The target is the thiol:disulfide interchange protein DsbA from Burkholderiales.

Target sequence: MTNRRRFLLSAAAAGFATLGGAASPIARAQASNDDDVVTGTPNVPGRGSQEDSKINIRPYLEIGNFAEDRNRVFMFFLYTCPFCAQYAQSLESWGKTMPKPMLFVPVPLMIDDPVALSAAAAYYVARSLVPDRMADFEGFAYTAGQQHYPAPTPVDFPQILYRMGLQRNAVLTALHSQETRDRLQRAAALARRYRINVTPDFGVGGRFVTNANYTGGNYDTLVQLLNGLVSKVMS

Starting minibinder: MMLVVEFKSQKIALLFFLFARKEPEKKGKFLHMGAEAKKDKKTGKTYRIYIKDREIVEKFKKKYPDIEFKIL

Here is the predicted structure of the unmutated complex.
């Protein structure tokens, strides 16, 4: 028993440790930089001094290996983002097609903007109080977020819940709850972990980040890239 | 308001994104940018980057003066 487990773990580690460095598999995964690419990718304009430092550009960022996220694909979003509004529903539908045990997990992006913070709080309150009506809530939230400019007043995302018929005291209690604070803190920590800087942005299995900027704005190609990254994580 | 920068090459649009992500003032910060592929029967495929920060566009232009692109 013990020798078989040690042998299998050693064989798996040896299979991934083909590089001639002193780095462990974990250190190797964590040593990737922001713009490194391992396999064939867009070639930057023929010749240029910058091209030698970026021989292969990967269509994703490698951020390490956070094992607790192995079975997750996170989509970071803003209700004010027009690309999120346009593609979120189709991306969530794609997320339901992932093989088990993979789960698609939308994450409201916690940036230093009162509109984004209000939206994130309202998102988690909606998930707590009306989980079976999230499609209705998000539909209203995207509509309100896309009509933000040039509105004379900020978007009031909690007001959507009152309009959906929830009691004011129940919404206010949930907004100030420890559960909502903990979920917001986790959302912020995830955004930092995956180095999120655009939306929609995708954190894959604790290892990869990609978005439509890597695919020239083609969302069908992005879905194929996401399928490939999920396959890499599950291997 | 978002600027729209249009490239004829997907590789160059990706270079612009990687440049913007590495910009010292914006490293680790939210970029307020997005990408959209366009197809036109006359001109073929183009690649649009929507970006709020004009300064990043100007710095890119300075660093890569031979790269052709449009600001729409």

All structures and binding effects described here come from computation, not experiment.

## Step 1: L18V, F30L, A35F

In the starting binder, helix residue L18 touches target I57 and Y214. Loop residue F30 nestles among target L78, L109, I111 and N197 to T199, while A35 meets target N213. The three mutations are predicted to impair binding severely, leaving no reliable model of the complex. Smaller side chains at 18 and 30 may underfill their hydrophobic sites, or F35 may crowd the loop.

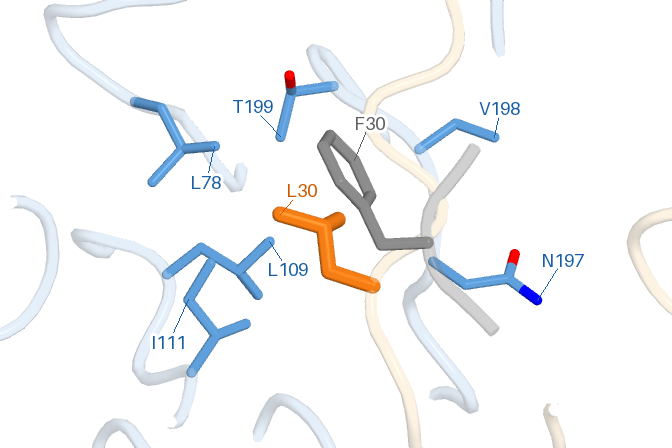
F30L is shown with the old side chain in gray, the new one in orange, and target residues including L78, L109 and I111 in blue. These views use one predicted model apiece and draw its polar contacts as dashes; the discussion ignores those that don't recur across predictions.

## Step 2: K11I, R21Y

On the binder's helix, K11 has no consistent partner, whereas R21 touches target N197 and hydrogen-bonds to target Y214. Changing both greatly impairs predicted binding, and the binder's placement becomes uncertain. A rigid tyrosine may be unable to reproduce arginine's long polar reach, although K11I could also contribute.

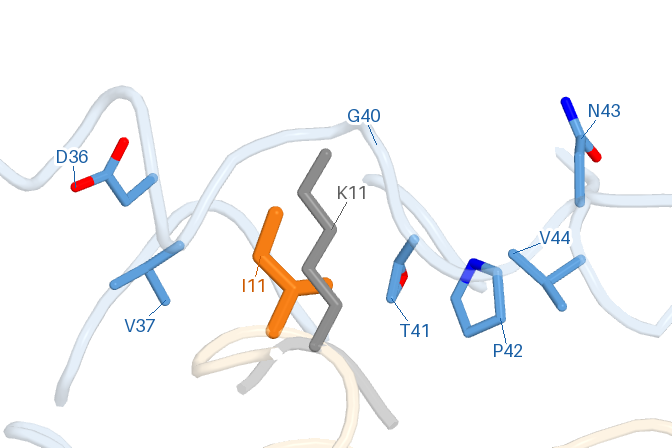
K11I appears near target D36, V37 and G40 to V44.

## Step 3: M33F, G34M, A35H

In the binder's loop, M33 rests on target V198, G34 grazes target F83 and N213, and A35 contacts N213. These mutations are predicted to impair binding. F33 keeps V198, M34 reaches target C81 to F83, and H35 hydrogen-bonds to target N213 and G217. However, the binder shifts: F30 leaves target L78 and T199, and L31 loses its backbone bond to target N197. The new contacts seem not to repay those losses.

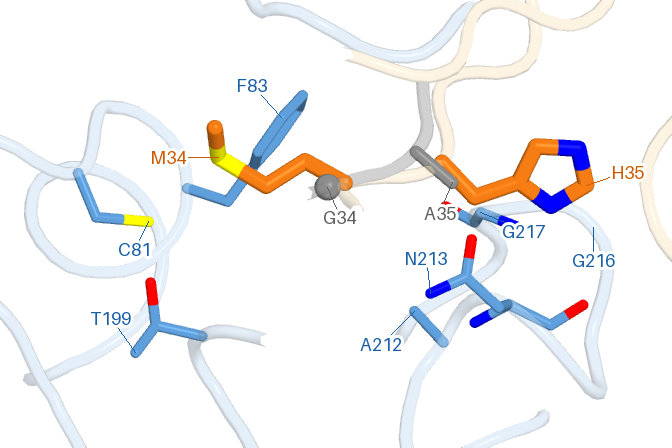
A35H and G34M are shown by target C81, F83, N213 and G217, with the old binder overlaid on the new pose.

## Step 4: F30T, G34M

Threonine replaces the binder's ring beside target L78, L109 and I111, and methionine replaces the glycine near target F83. The pair is predicted to impair binding sharply, with no dependable bound arrangement. Small, polar threonine probably covers that hydrophobic patch poorly, but its effect cannot be separated from G34M.

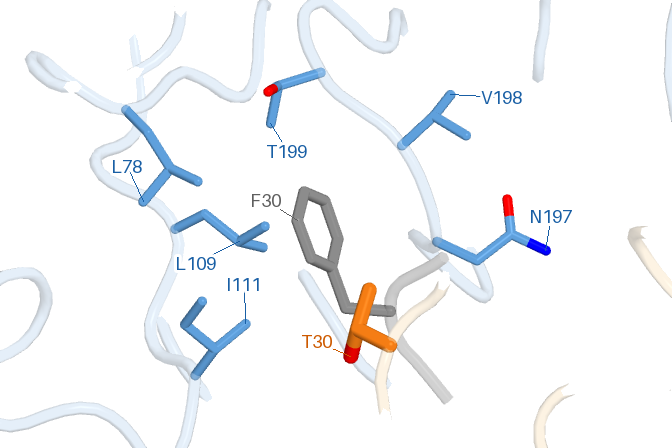
F30T is superimposed on the earlier pose beside target L78, L109 and I111.

## Step 5: G34L, A35Y

Both small loop residues lie by target N213, with G34 also brushing target F83. Enlarging them strongly impairs predicted binding, and no trustworthy complex emerges. Since binder F30 is untouched, this suggests that the loop has its own limits on space or backbone shape.

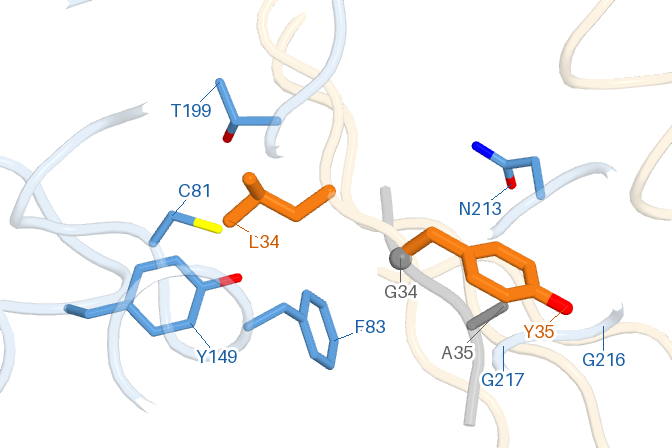
G34L and A35Y appear with target F83, T199, N213 and G216.

## Step 6: K11F, F30H, Y47S

Binder K11 lacks a regular contact, F30 occupies the hydrophobic patch around target L109, and strand residue Y47 lies against target G216. The prediction is a large impairment of binding, without a credible placement. Histidine is more polar than phenylalanine, and serine cannot cover a glycine as a flat ring does, so either could plausibly weaken packing.

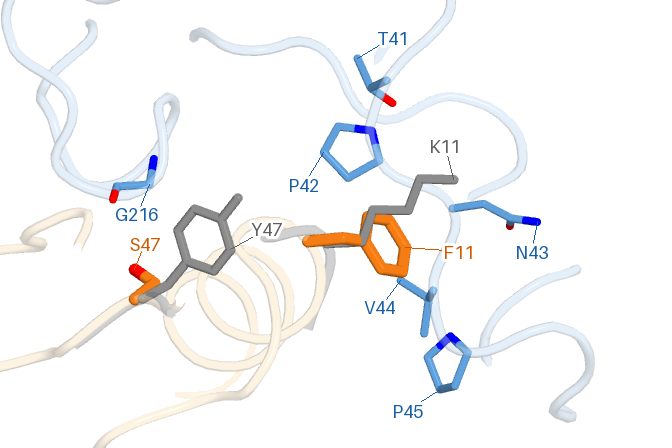
K11F and Y47S are overlaid on the earlier pose with target T41 to P45 and G216.

## Step 7: A37K, Y50E

On the binder's strands, A37 forms backbone hydrogen bonds with target G216 and G217, and Y50 leans on target F83. Introducing these charges is predicted to impair binding greatly. The binder moves, K37 forms a salt bridge with target D36, and E50 pairs with target R4 and touches L8. Exposed salt bridges may be poor compensation for the lost backbone bonds and aromatic packing.

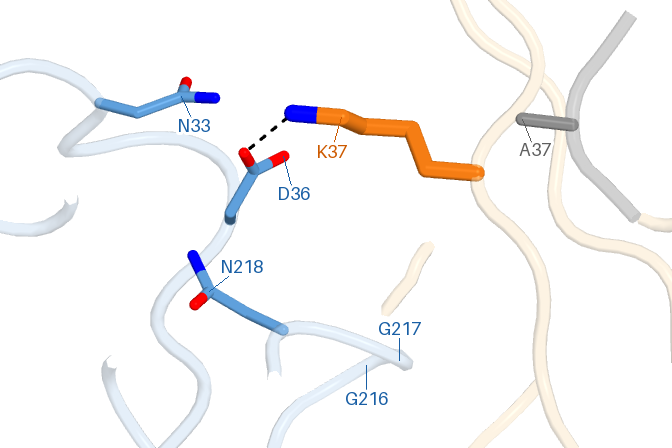
A37K is drawn with target N33, D36 and G216 to N218.

## Step 8: L18F, F30I, L31K

Binder L18 contacts target I57 and Y214, and F30 sits in the hydrophobic patch. L31 lies along target N197 and V198, bonding to the N197 backbone. Predicted binding is severely impaired, and new contacts cannot be assigned with confidence. Positions 18 and 30 remain hydrophobic, so altered shape or the new charge at 31 may be responsible.

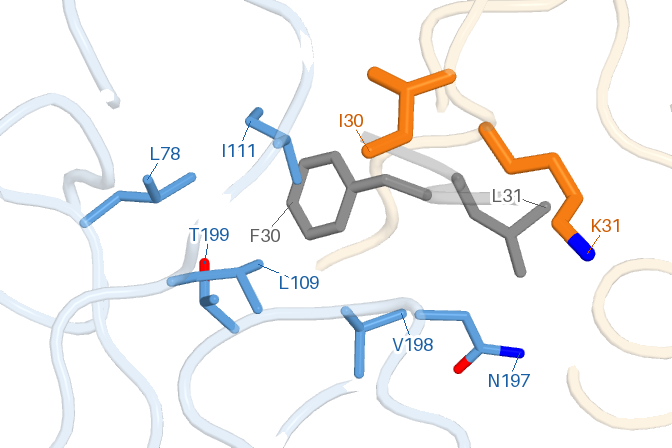
F30I and L31K are placed on the earlier pose near target L109, I111, N197 and V198.

## Step 9: L18M, F30K, A35H

These mutations alter the binder's contacts with target I57 and Y214 (L18), the hydrophobic patch (F30) and target N213 (A35). Together they are predicted to impair binding heavily, and the docking is unresolved. Burying lysine in the patch would probably be costly, though the other mutations may matter too. The starting design remains the incumbent, the best so far.

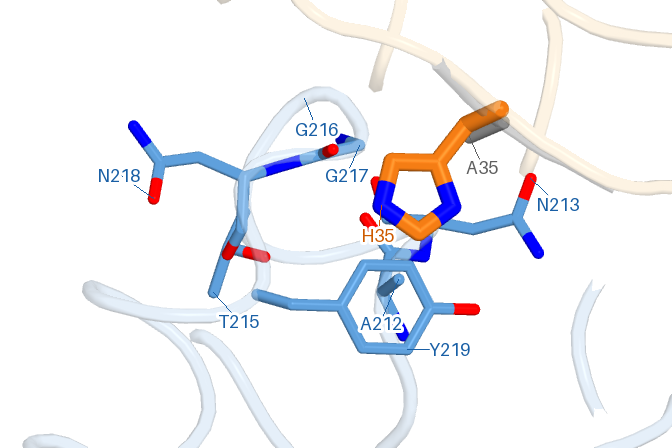
A35H is superimposed on the earlier pose beside target A212, N213, G216 and Y219.

## Step 10: I12K, H32F, K38L

Binder I12, on the helix, and K38, on a strand, have no lasting target contacts, while loop residue H32 only skims target N197. This combination is predicted to improve binding and becomes the incumbent.

F32 now lies against target N197 and V198 and pairs with the N197 backbone. As the binder resettles, F17 gains target V198 and M33 gains target C81 and P82, while L14 leaves target I57 and L31 gives up its packing on N197 and V198. Phenylalanine may seat the loop better against the nonpolar valine. K12 and L38 still have no stable partners, but could help indirectly.

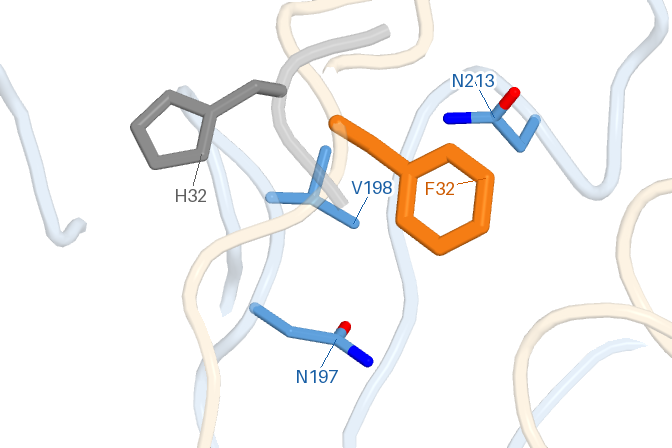
H32F is shown with target N197, V198 and N213.

## Step 11: F32Y, A35M

In the new incumbent, F32 contacts target N197 and V198, while A35 touches target A212 and N213 and bonds through its backbone to Y219. The mutations are predicted to impair binding by a wide margin. Y32 retains the N197 backbone bond but leans on target C81, and M35 meets target N213 and G216. Binder F17 loses V198, F30 loses target T199, and L31 loses its N197 bond. The added hydroxyl or the longer side chain at 35 may push the loop out of alignment.

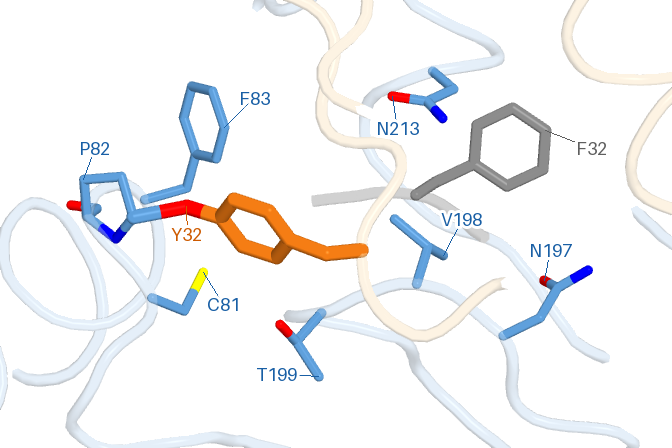
F32Y appears among target C81 to F83 and N197 to T199.

## Step 12: K22L, K29S, Y50V

Binder K22, on the helix, has no steady partner, K29 in the loop brushes target N197, and Y50 contacts target F83. A large impairment of binding is predicted, with no convincing bound structure. Valine may be too short to reach F83, which would fit step 7, although neither step changes Y50 alone.

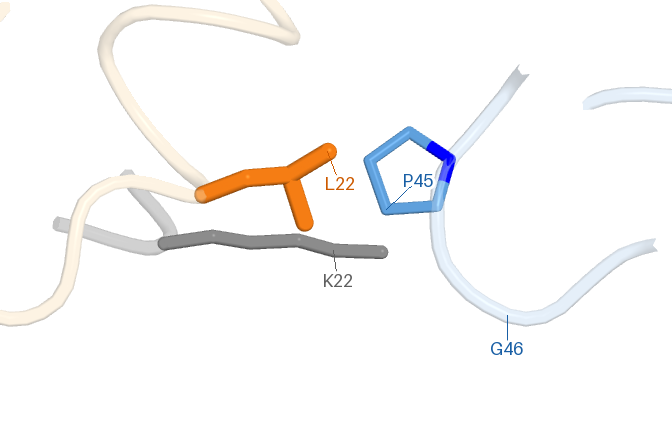
K22L is overlaid on the earlier pose near target P45 and G46.

## Step 13: K12D, F30R, A35I

Binder K12 makes no regular contact, F30 fills the hydrophobic patch, and A35 sits by target A212, N213 and Y219. Predicted binding is essentially unchanged, so the incumbent stays.

R30 merely grazes target N197, while I35 contacts target A212, N213 and G216. Binder L31 trades its backbone bond for packing on target N197 and V198, and G34 loses its bond to target T199. The ring at 30 thus appears dispensable in this setting. Perhaps F32 and I35 support the shifted loop, but the contacts do not fully explain the tolerance.

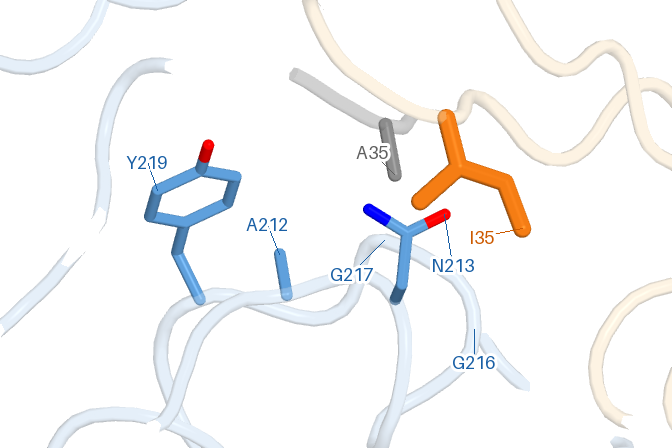
A35I is drawn beside target A212, N213, G216 and Y219.

## Step 14: F30H, M33K, G34Y

Alongside F30 in its patch, binder M33 touches target C81, P82 and Y149, and the G34 backbone bonds to target T199 and N213. Replacing all three is predicted to impair binding drastically, leaving the complex ill defined. Given that step 13 tolerates losing F30, charge at 33 and bulk at 34 are reasonable suspects, though histidine at 30 is not cleared.

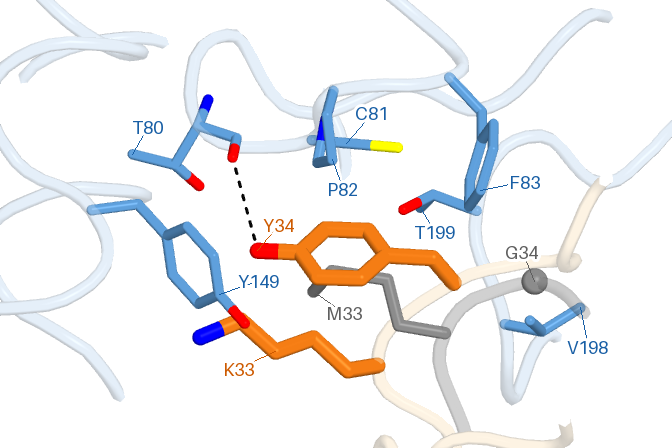
M33K and G34Y appear with target C81, P82, Y149 and T199.

## Step 15: S9R, K22M, D66Y

Neither binder loop residue, S9 or D66, consistently touches the target, and nor does K22 on the helix. The mutations impair predicted binding. R9 gains a salt bridge with target D35, while M22 and Y66 find no lasting partners. The binder shifts, separating A35 from target A212 and Y219 and breaking the G34 bond to target N213. A peripheral gain may again come at the expense of better contacts.

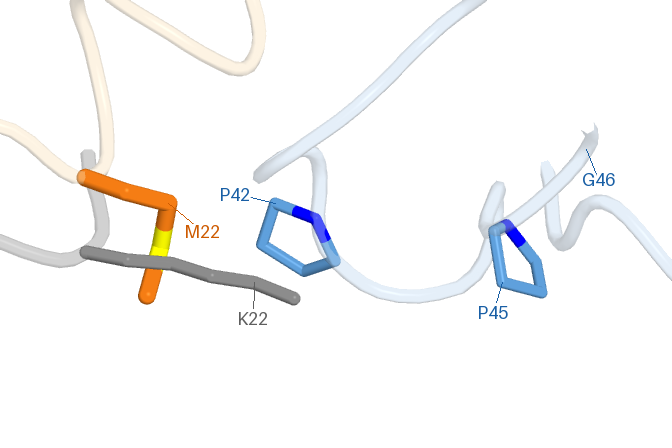
K22M is shown near target P42, P45 and G46.

## Step 16: K22E, I49V

Binder K22 has no persistent contact, and strand residue I49 only lightly meets target N213. This pair is predicted to improve binding and is carried forward in the new incumbent. E22 remains without a partner, V49 still only skims N213, and binder M33 loses target P82 as the complex adjusts. These contacts do not explain the gain; altered overall charge or internal packing might.

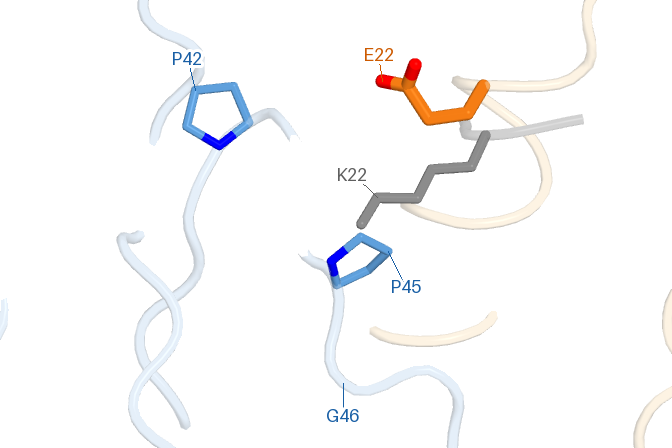
K22E is shown near target P42, P45 and G46.

## Step 17: K11I, R21G, Y47E

Binder K11 now grazes target D36, R21 touches target L61 and hydrogen-bonds to Y214, and Y47 covers target G216. The mutations are predicted to impair binding severely, and no reliable placement is found. Glycine removes arginine's side chain and may loosen the helix, while glutamate is probably a poor substitute for a flat ring.

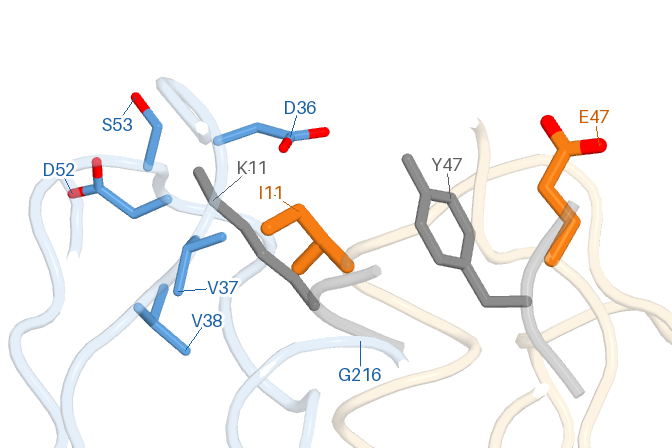
K11I and Y47E are superimposed on the earlier pose with target D36, V37 and G216.

## What this target wants

The best design comes from step 16 and carries I12K, K22E, H32F, K38L and I49V. Together these are predicted to improve binding greatly over the start.

Final sequence: MMLVVEFKSQKKALLFFLFAREEPEKKGKFLFMGAEALKDKKTGKTYRVYIKDREIVEKFKKKYPDIEFKIL

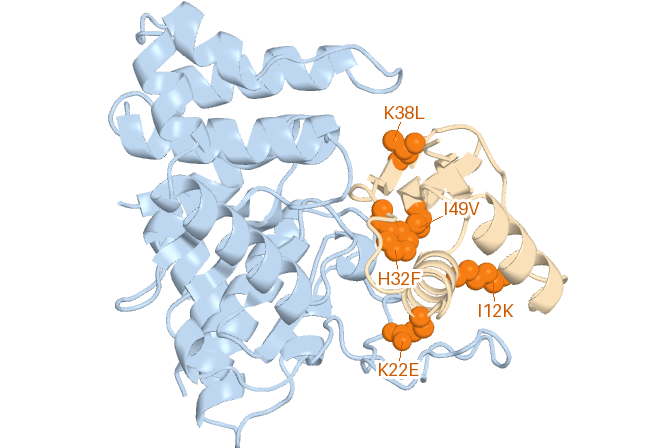
The final complex shows the target in pale blue and the binder in pale orange, with side chains that differ from the start as orange spheres.

The predictions favor a binder loop that pairs its backbone with target N197 and T199, here through L31, F32 and G34. Hydrophobic side chains flank those bonds: F30 by target L78, L109 and I111, F32 on target V198, and M33 against target C81 and Y149. Glycine is the safest choice at 34. Phenylalanine at 30 and alanine at 35 are good defaults, although arginine and isoleucine are tolerated together in one variant containing F32.

On the binder's helix, the models favor nonpolar L14, F17 and L18 around target Y214, with R21 supplying a hydrogen bond and Q10 contacting target V37 and G216. On the strands, they favor aromatic Y47 and Y50 against target G216 and F83, respectively.

The predictions argue against bulk at binder position 34, charge at 31 or 33, removing the strand aromatics, and gaining peripheral salt bridges at the cost of backbone bonds. Because every step combines mutations, each of these single-position preferences remains an inference.